# Side-chain replacements in a minibinder against a CheW-like domain

The target was a CheW-like domain-containing protein from Chloroflexota.

Target sequence: MGPTLSDIEQRNMVVFRLHQQTYALPIEPILQIVEMVAITPIPQVSHAVEGVVNVHGATVPVVNLRRHLGLPEKALQLHTPILLVQTADWTVGLIVDEVADVLDLPAEQIARPADILPEGLGEAPVLQGLAHTKNGAILLLNLDHLFLPDQARALAQLAATPIENFMGLEETAPVEITQEDKT

Starting binder sequence: SLEELYKFLKSSENNYFYIEIFIAAVDKDKEKLKKVYKEMKSNEEIQKKYGDEVDEVFEEILKKL

All structures and outcomes described here were computed predictions, and none was verified by measurement.

## The target's Ala111–Leu121 stretch and neighbouring strands

With Tyr6Met + Val57Arg, the binder was predicted to fall far short of the starting design, which remained the baseline. Tyr6, in binder helix 1, had rested against target Gly120 and Leu121, whereas methionine reached only Leu121. Arg57, in helix 4, brought a charge near that leucine, and binder Leu9 and Tyr18 lost their packing against it, suggesting a disturbed hydrophobic cluster.

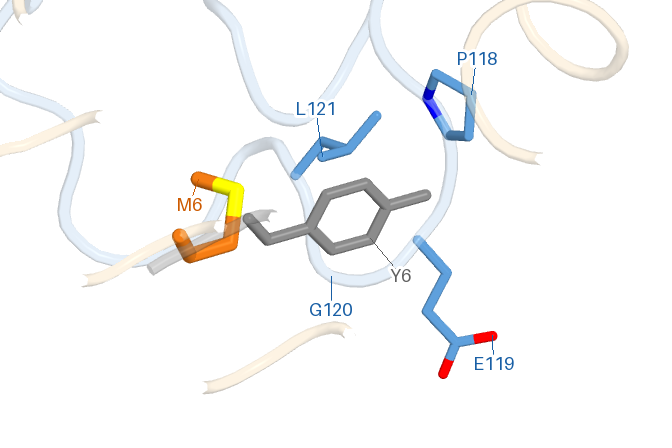
Tyr6Met near target Gly120 and Leu121, with the old side chain gray, the new one orange and target residues blue. The close-ups each come from a single predicted structure, whose polar contacts are dashed; the text goes by what most predictions agree on, which may be fewer bonds.

The predicted affinity of the Tyr16Glu + Glu20Met + Val26His + Lys64Ile mutant decreased. Binder positions 16 and 64 lost their hydrogen bonds to the backbone of target Leu69 and Leu117, respectively. In helix 2, His26 met target Leu130 and His132 where valine had met Ala111 and Ile116. New contacts elsewhere apparently did not compensate.

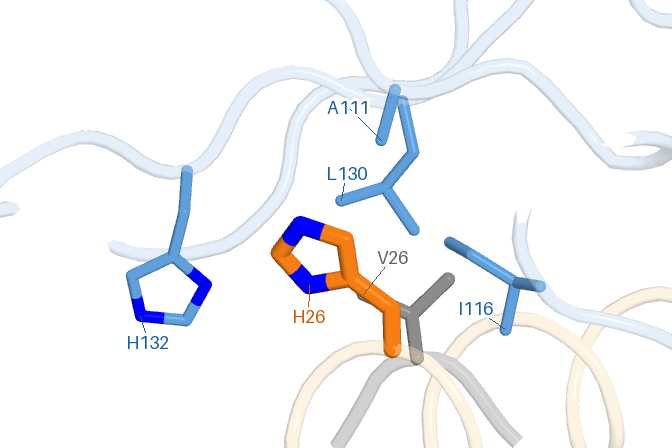
Val26His among target Ala111, Ile116, Leu130 and His132.

In the computational screen, Ile19Ala + Phe22His + Ile23Leu + Ala25Glu was predicted to weaken binding greatly. No reliable bound arrangement emerged. In the baseline, binder Phe22 had occupied a largely nonpolar pocket that included target Pro113, Ile116, Leu117, Leu127 and Leu130, with binder Ile19 also against Leu127. A smaller, more polar face on helix 2 probably suited this surface poorly.

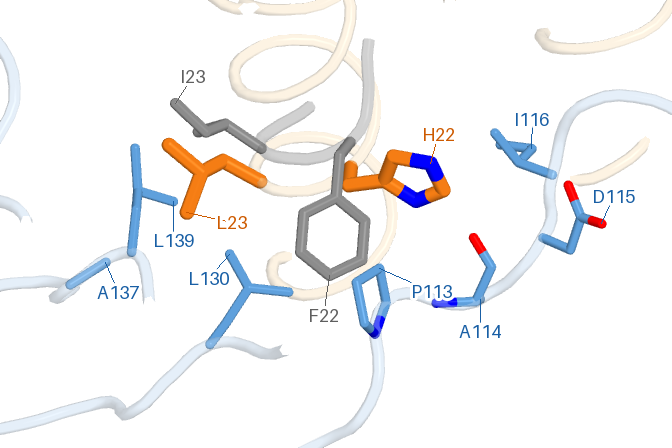
Phe22His and Ile23Leu with target Pro113, Ile116, Leu130 and Leu139.

The result for Tyr6Phe + Glu13Gln + Phe22Ile + Ile23Leu was much poorer predicted binding. Again the binder could not be placed with confidence. Isoleucine kept position 22 hydrophobic, so the pocket may have needed a ring's size and shape. However, this mutant shared Ile23Leu with the preceding one, reshaping a side chain that had contacted target Gln21, Leu130 and Leu139.

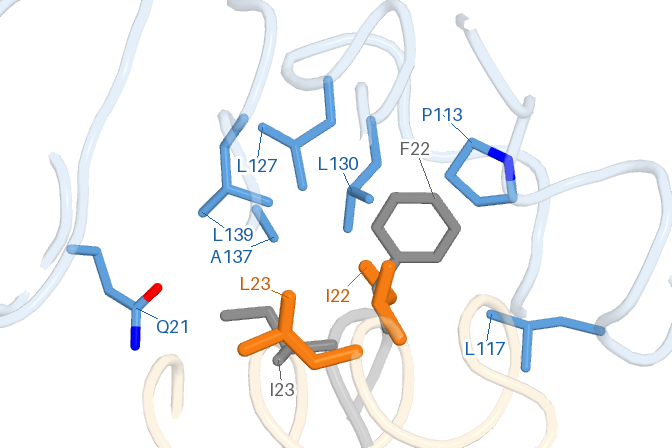
Phe22Ile and Ile23Leu with target Gln21, Leu117, Leu127, Leu130 and Leu139.

## Around target His68, Leu69 and Leu121

For Glu13Met + Tyr16Arg + Tyr18Ile + Ile23Lys, modelled binding went down. Binder Tyr18 had spanned target Leu117, Leu121, Pro125 and Val126 while hydrogen-bonding to the Leu121 backbone; isoleucine retained only packing against Leu121. Binder Arg16 lost the backbone bond to target Leu69, and Lys23 set a charged side chain against target Leu130, its only remaining partner.

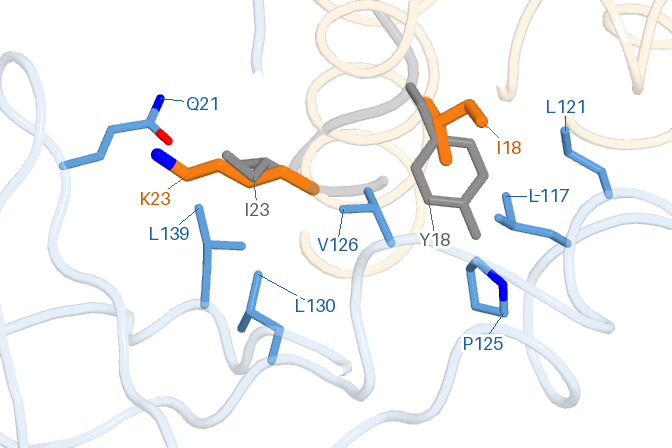
Tyr18Ile and Ile23Lys with target Leu121, Val126, Leu130 and Leu139.

A binder carrying Glu13Asp + Lys64Arg was expected to track the baseline closely. In the binder's loop, Asp13 formed a hydrogen bond to target His47, where glutamate had only grazed the surface. Arg64 preserved the bond to the target's Leu117 backbone and added contact with Pro118. These charge-conserving replacements brought no clear advantage and were not retained.

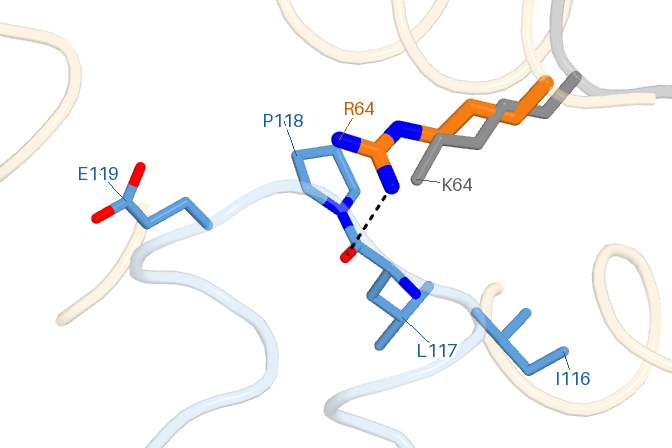
Lys64Arg beside target Leu117 and Pro118.

The computed affinity of the Ser12Gln + Tyr18Lys mutant decreased sharply. Gln12 stayed against target His68 but lost serine's hydrogen bond to Gln151. Lys18 touched target Leu121 and Ala124 without reproducing tyrosine's backbone bond or broad coverage. A flexible, charged chain was plausibly a poor substitute on this nonpolar patch, although the two replacements were not separated.

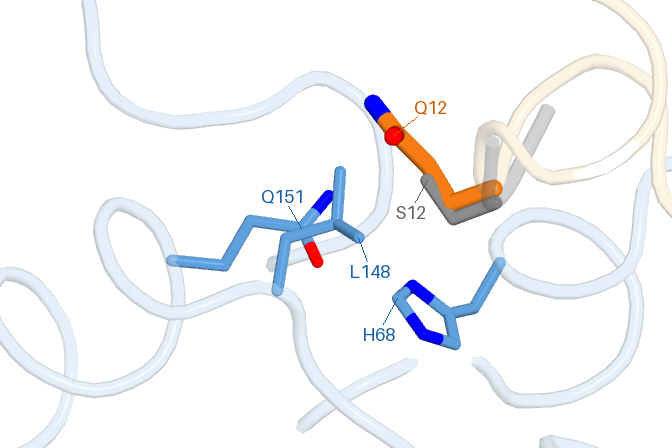
Ser12Gln near target His68, Leu148 and Gln151.

In the screen, Ser11Arg + Tyr16His was predicted to strengthen binding, and this mutant became the baseline. His16 kept the backbone-to-backbone bond with target Leu69 and lay against Gly70 instead of Leu71. Binder Arg11, like the serine before it, only brushed target Leu148. These modest differences did not explain the gain.

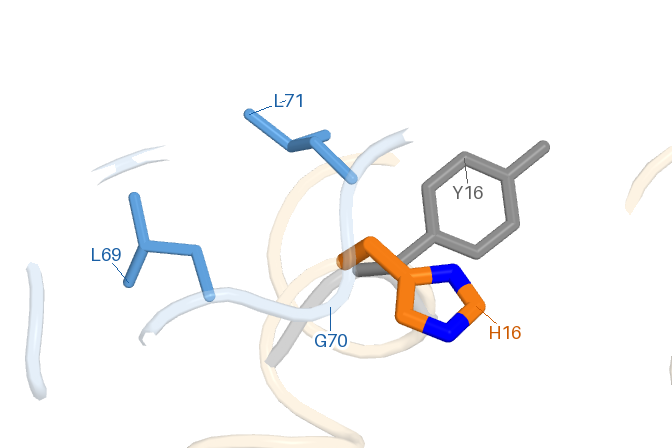
Tyr16His beside target Leu69, Gly70 and Leu71.

## The hydrophobic pocket and its rim

The verdict on Tyr18Trp + Phe22Trp was far poorer predicted binding than for the new baseline. Trp18 retained the bond to the target's Leu121 backbone but left Leu117 for Ala124 and Pro125. Trp22 lost target Ile116 and Leu130. Aromatic character alone thus seemed insufficient, perhaps because the larger rings could not seat as the originals had.

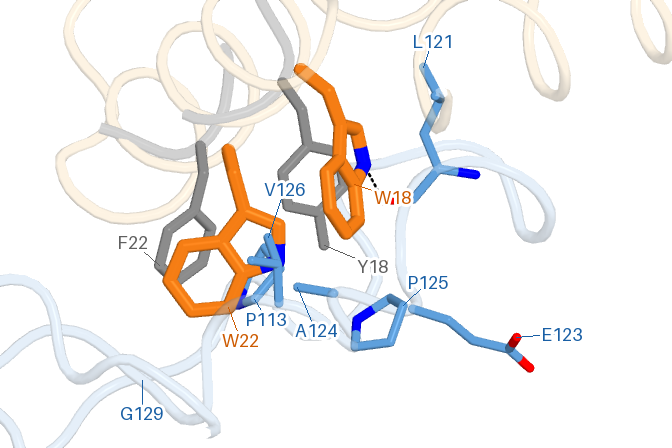
Tyr18Trp and Phe22Trp with target Pro113, Leu121, Pro125 and Gly129.

For Tyr6Phe + Lys10Ile + Val26Leu + Asp27Glu, computed binding went down steeply. Ile10 had no side-chain donor to replace lysine's bonds to the backbone of target Gly120 and Glu123. Glu27, despite keeping aspartate's charge, lost the bond to target His132. Binder Phe6 and Leu26 reached additional target residues, but this packing apparently could not offset the polar losses.

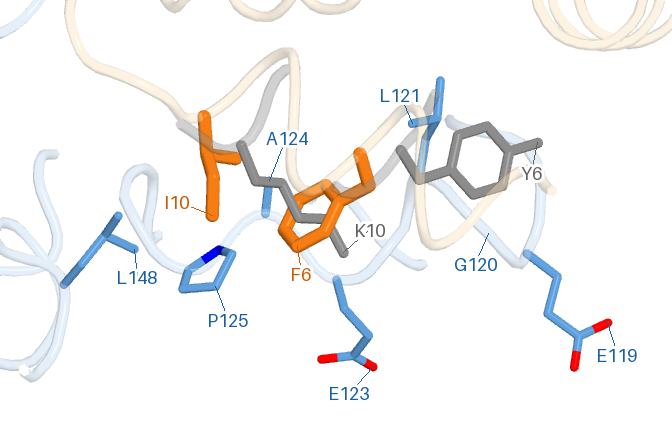
Tyr6Phe and Lys10Ile with target Gly120, Leu121, Glu123 and Leu148.

With Tyr6Val + Phe22Tyr included, the binder was expected to underperform the baseline. Val6 still met target Gly120 and Leu121, while Tyr22 kept most pocket contacts and gained bonds to the backbone of target Ala111 and Leu130. The contacts offered no clear explanation, though burying a hydroxyl or shrinking position 6 may have carried a cost.

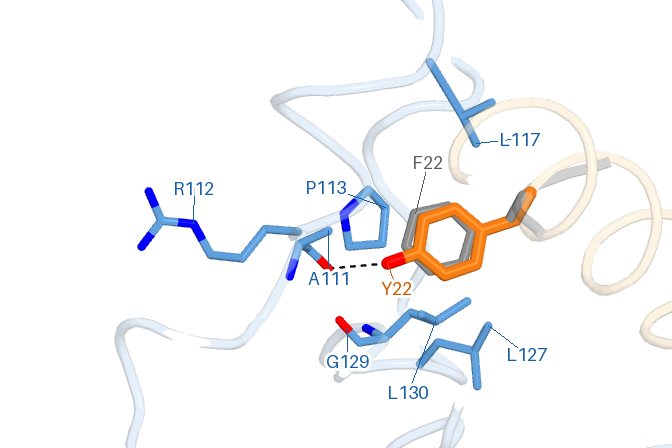
Phe22Tyr among target Ala111, Pro113, Leu127 and Leu130.

The modelled affinity of the Tyr6Ile + Lys10Tyr + His16Asp + Phe22Asn mutant decreased greatly. The complex was too uncertain for new contacts to be assigned. Small, polar asparagine probably matched the pocket poorly, and every mutant with such an uncertain complex had replaced binder Phe22, albeit alongside other residues.

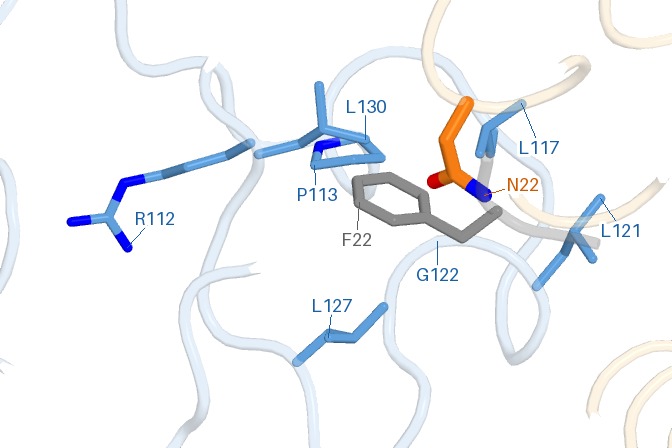
Phe22Asn with target Pro113, Leu117, Leu127 and Leu130.

The calculations predicted that Tyr6Gln + Asp27Met would weaken binding. Gln6 remained against target Gly120 and Leu121 and added a bond to the Glu119 backbone. Met27 touched target His132 without aspartate's hydrogen bond. Loss of that bond, of the ring at position 6, or of both could have been responsible.

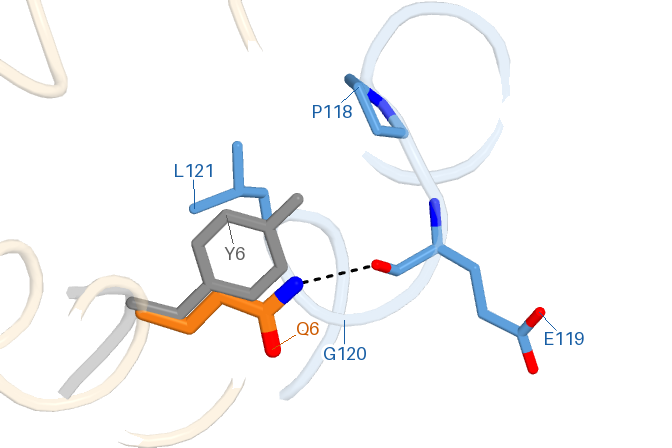
Tyr6Gln beside target Glu119, Gly120 and Leu121.

## Binder helix 1 and the start of helix 2

The outcome for Ser12Lys + Tyr18Met was much poorer predicted binding. Lys12 lay against target His68 and Gln151 but lacked serine's hydrogen bonds to them. Met18 kept only packing against target Leu121, losing the backbone bond along with Leu117 and Val126. This echoed the earlier mutant at these two positions, again without distinguishing their contributions.

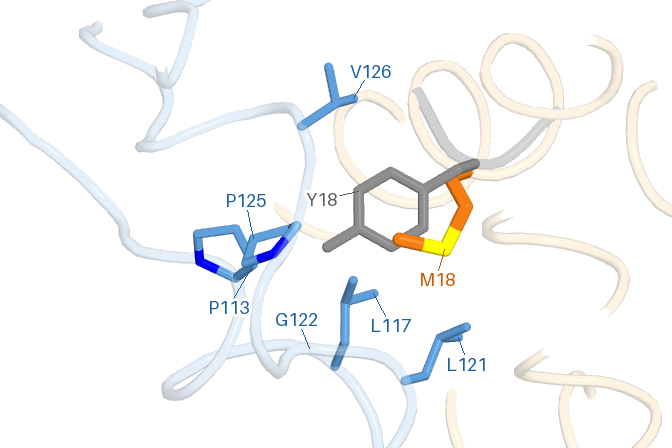
Tyr18Met among target Leu117, Leu121 and Val126.

For Leu2Ala + Glu3Tyr + Lys10His + Asn15Leu, predicted binding went up, and the mutant became the baseline. Position 10 left the target's Gly120–Glu123 stretch, and its histidine hydrogen-bonded to target His68 and the Leu146 backbone while resting against Phe147 and Leu148. Binder Tyr6 gave up target Gly120 and Leu121 for a bond to the Val126 backbone. Binder Ala2 and Tyr3, at positions that had lacked stable contacts, covered the vacated patch.

Binder Arg11 now formed a salt bridge with target Asp150. Leu15 kept asparagine's contacts with target Leu69 and Val126, plausibly a better match for a nonpolar side chain, and added a backbone bond to Leu69. These changes suggested a repositioned helix 1, for which no single replacement could be credited.

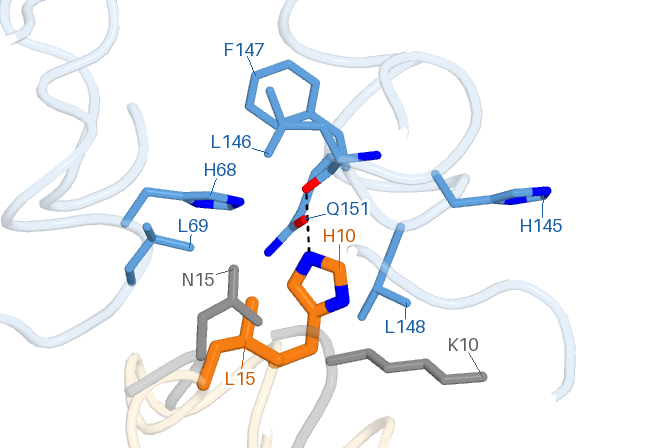
Lys10His and Asn15Leu near target His68, Leu69, Leu146, Phe147 and Leu148, with the old binder laid onto the new pose.

## The interface as a whole

The best design carried Leu2Ala + Glu3Tyr + Lys10His + Ser11Arg + Asn15Leu + Tyr16His. It was predicted to bind far better than the starting design, with a confidently modelled interface.

Final binder sequence: SAYELYKFLHRSENLHFYIEIFIAAVDKDKEKLKKVYKEMKSNEEIQKKYGDEVDEVFEEILKKL

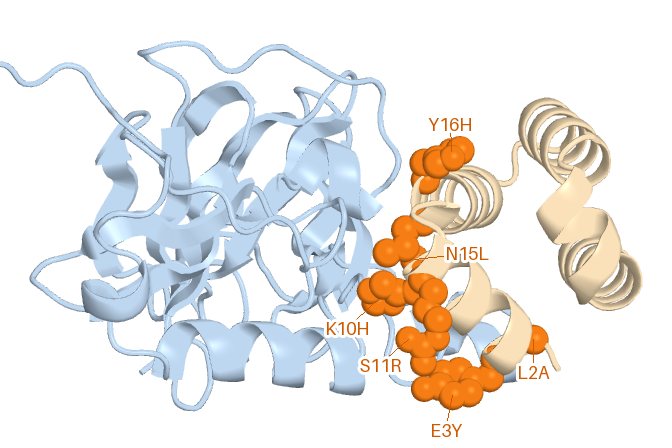
The final complex, with the target pale blue, the binder pale orange and side chains that differ from the start as orange spheres.

Because replacements always came in groups, the preferences of individual positions remained inferences. The predictions favored a closely fitted hydrophobic face on binder helix 2: Phe22 in the pocket, Ile19 and Ile23 against the target's leucines, and Val26 at the rim. They also favored Tyr18, which combined a broad ring with a bond to the target's Leu121 backbone, and the short Asp27 opposite target His132.

Around this core, the favored binder placed nonpolar Leu15 and polar His16 where both could bond to the target's Leu69 backbone. Helix 1 offered small Ala2 and aromatic Tyr3 near target Gly120, Tyr6 at target Val126, a hydrogen-bonding His10 between target His68 and Leu146, and positive Arg11 near target Asp150.

The predictions disfavored mutants that made binder position 22 smaller, larger or more polar, replaced Tyr18, lengthened Ser12 or Asp27, or brought charge to the target's leucines from positions 18, 23 or 57. Added contacts alone did not ensure better predicted binding, and both gains came with the helix 2 core left intact.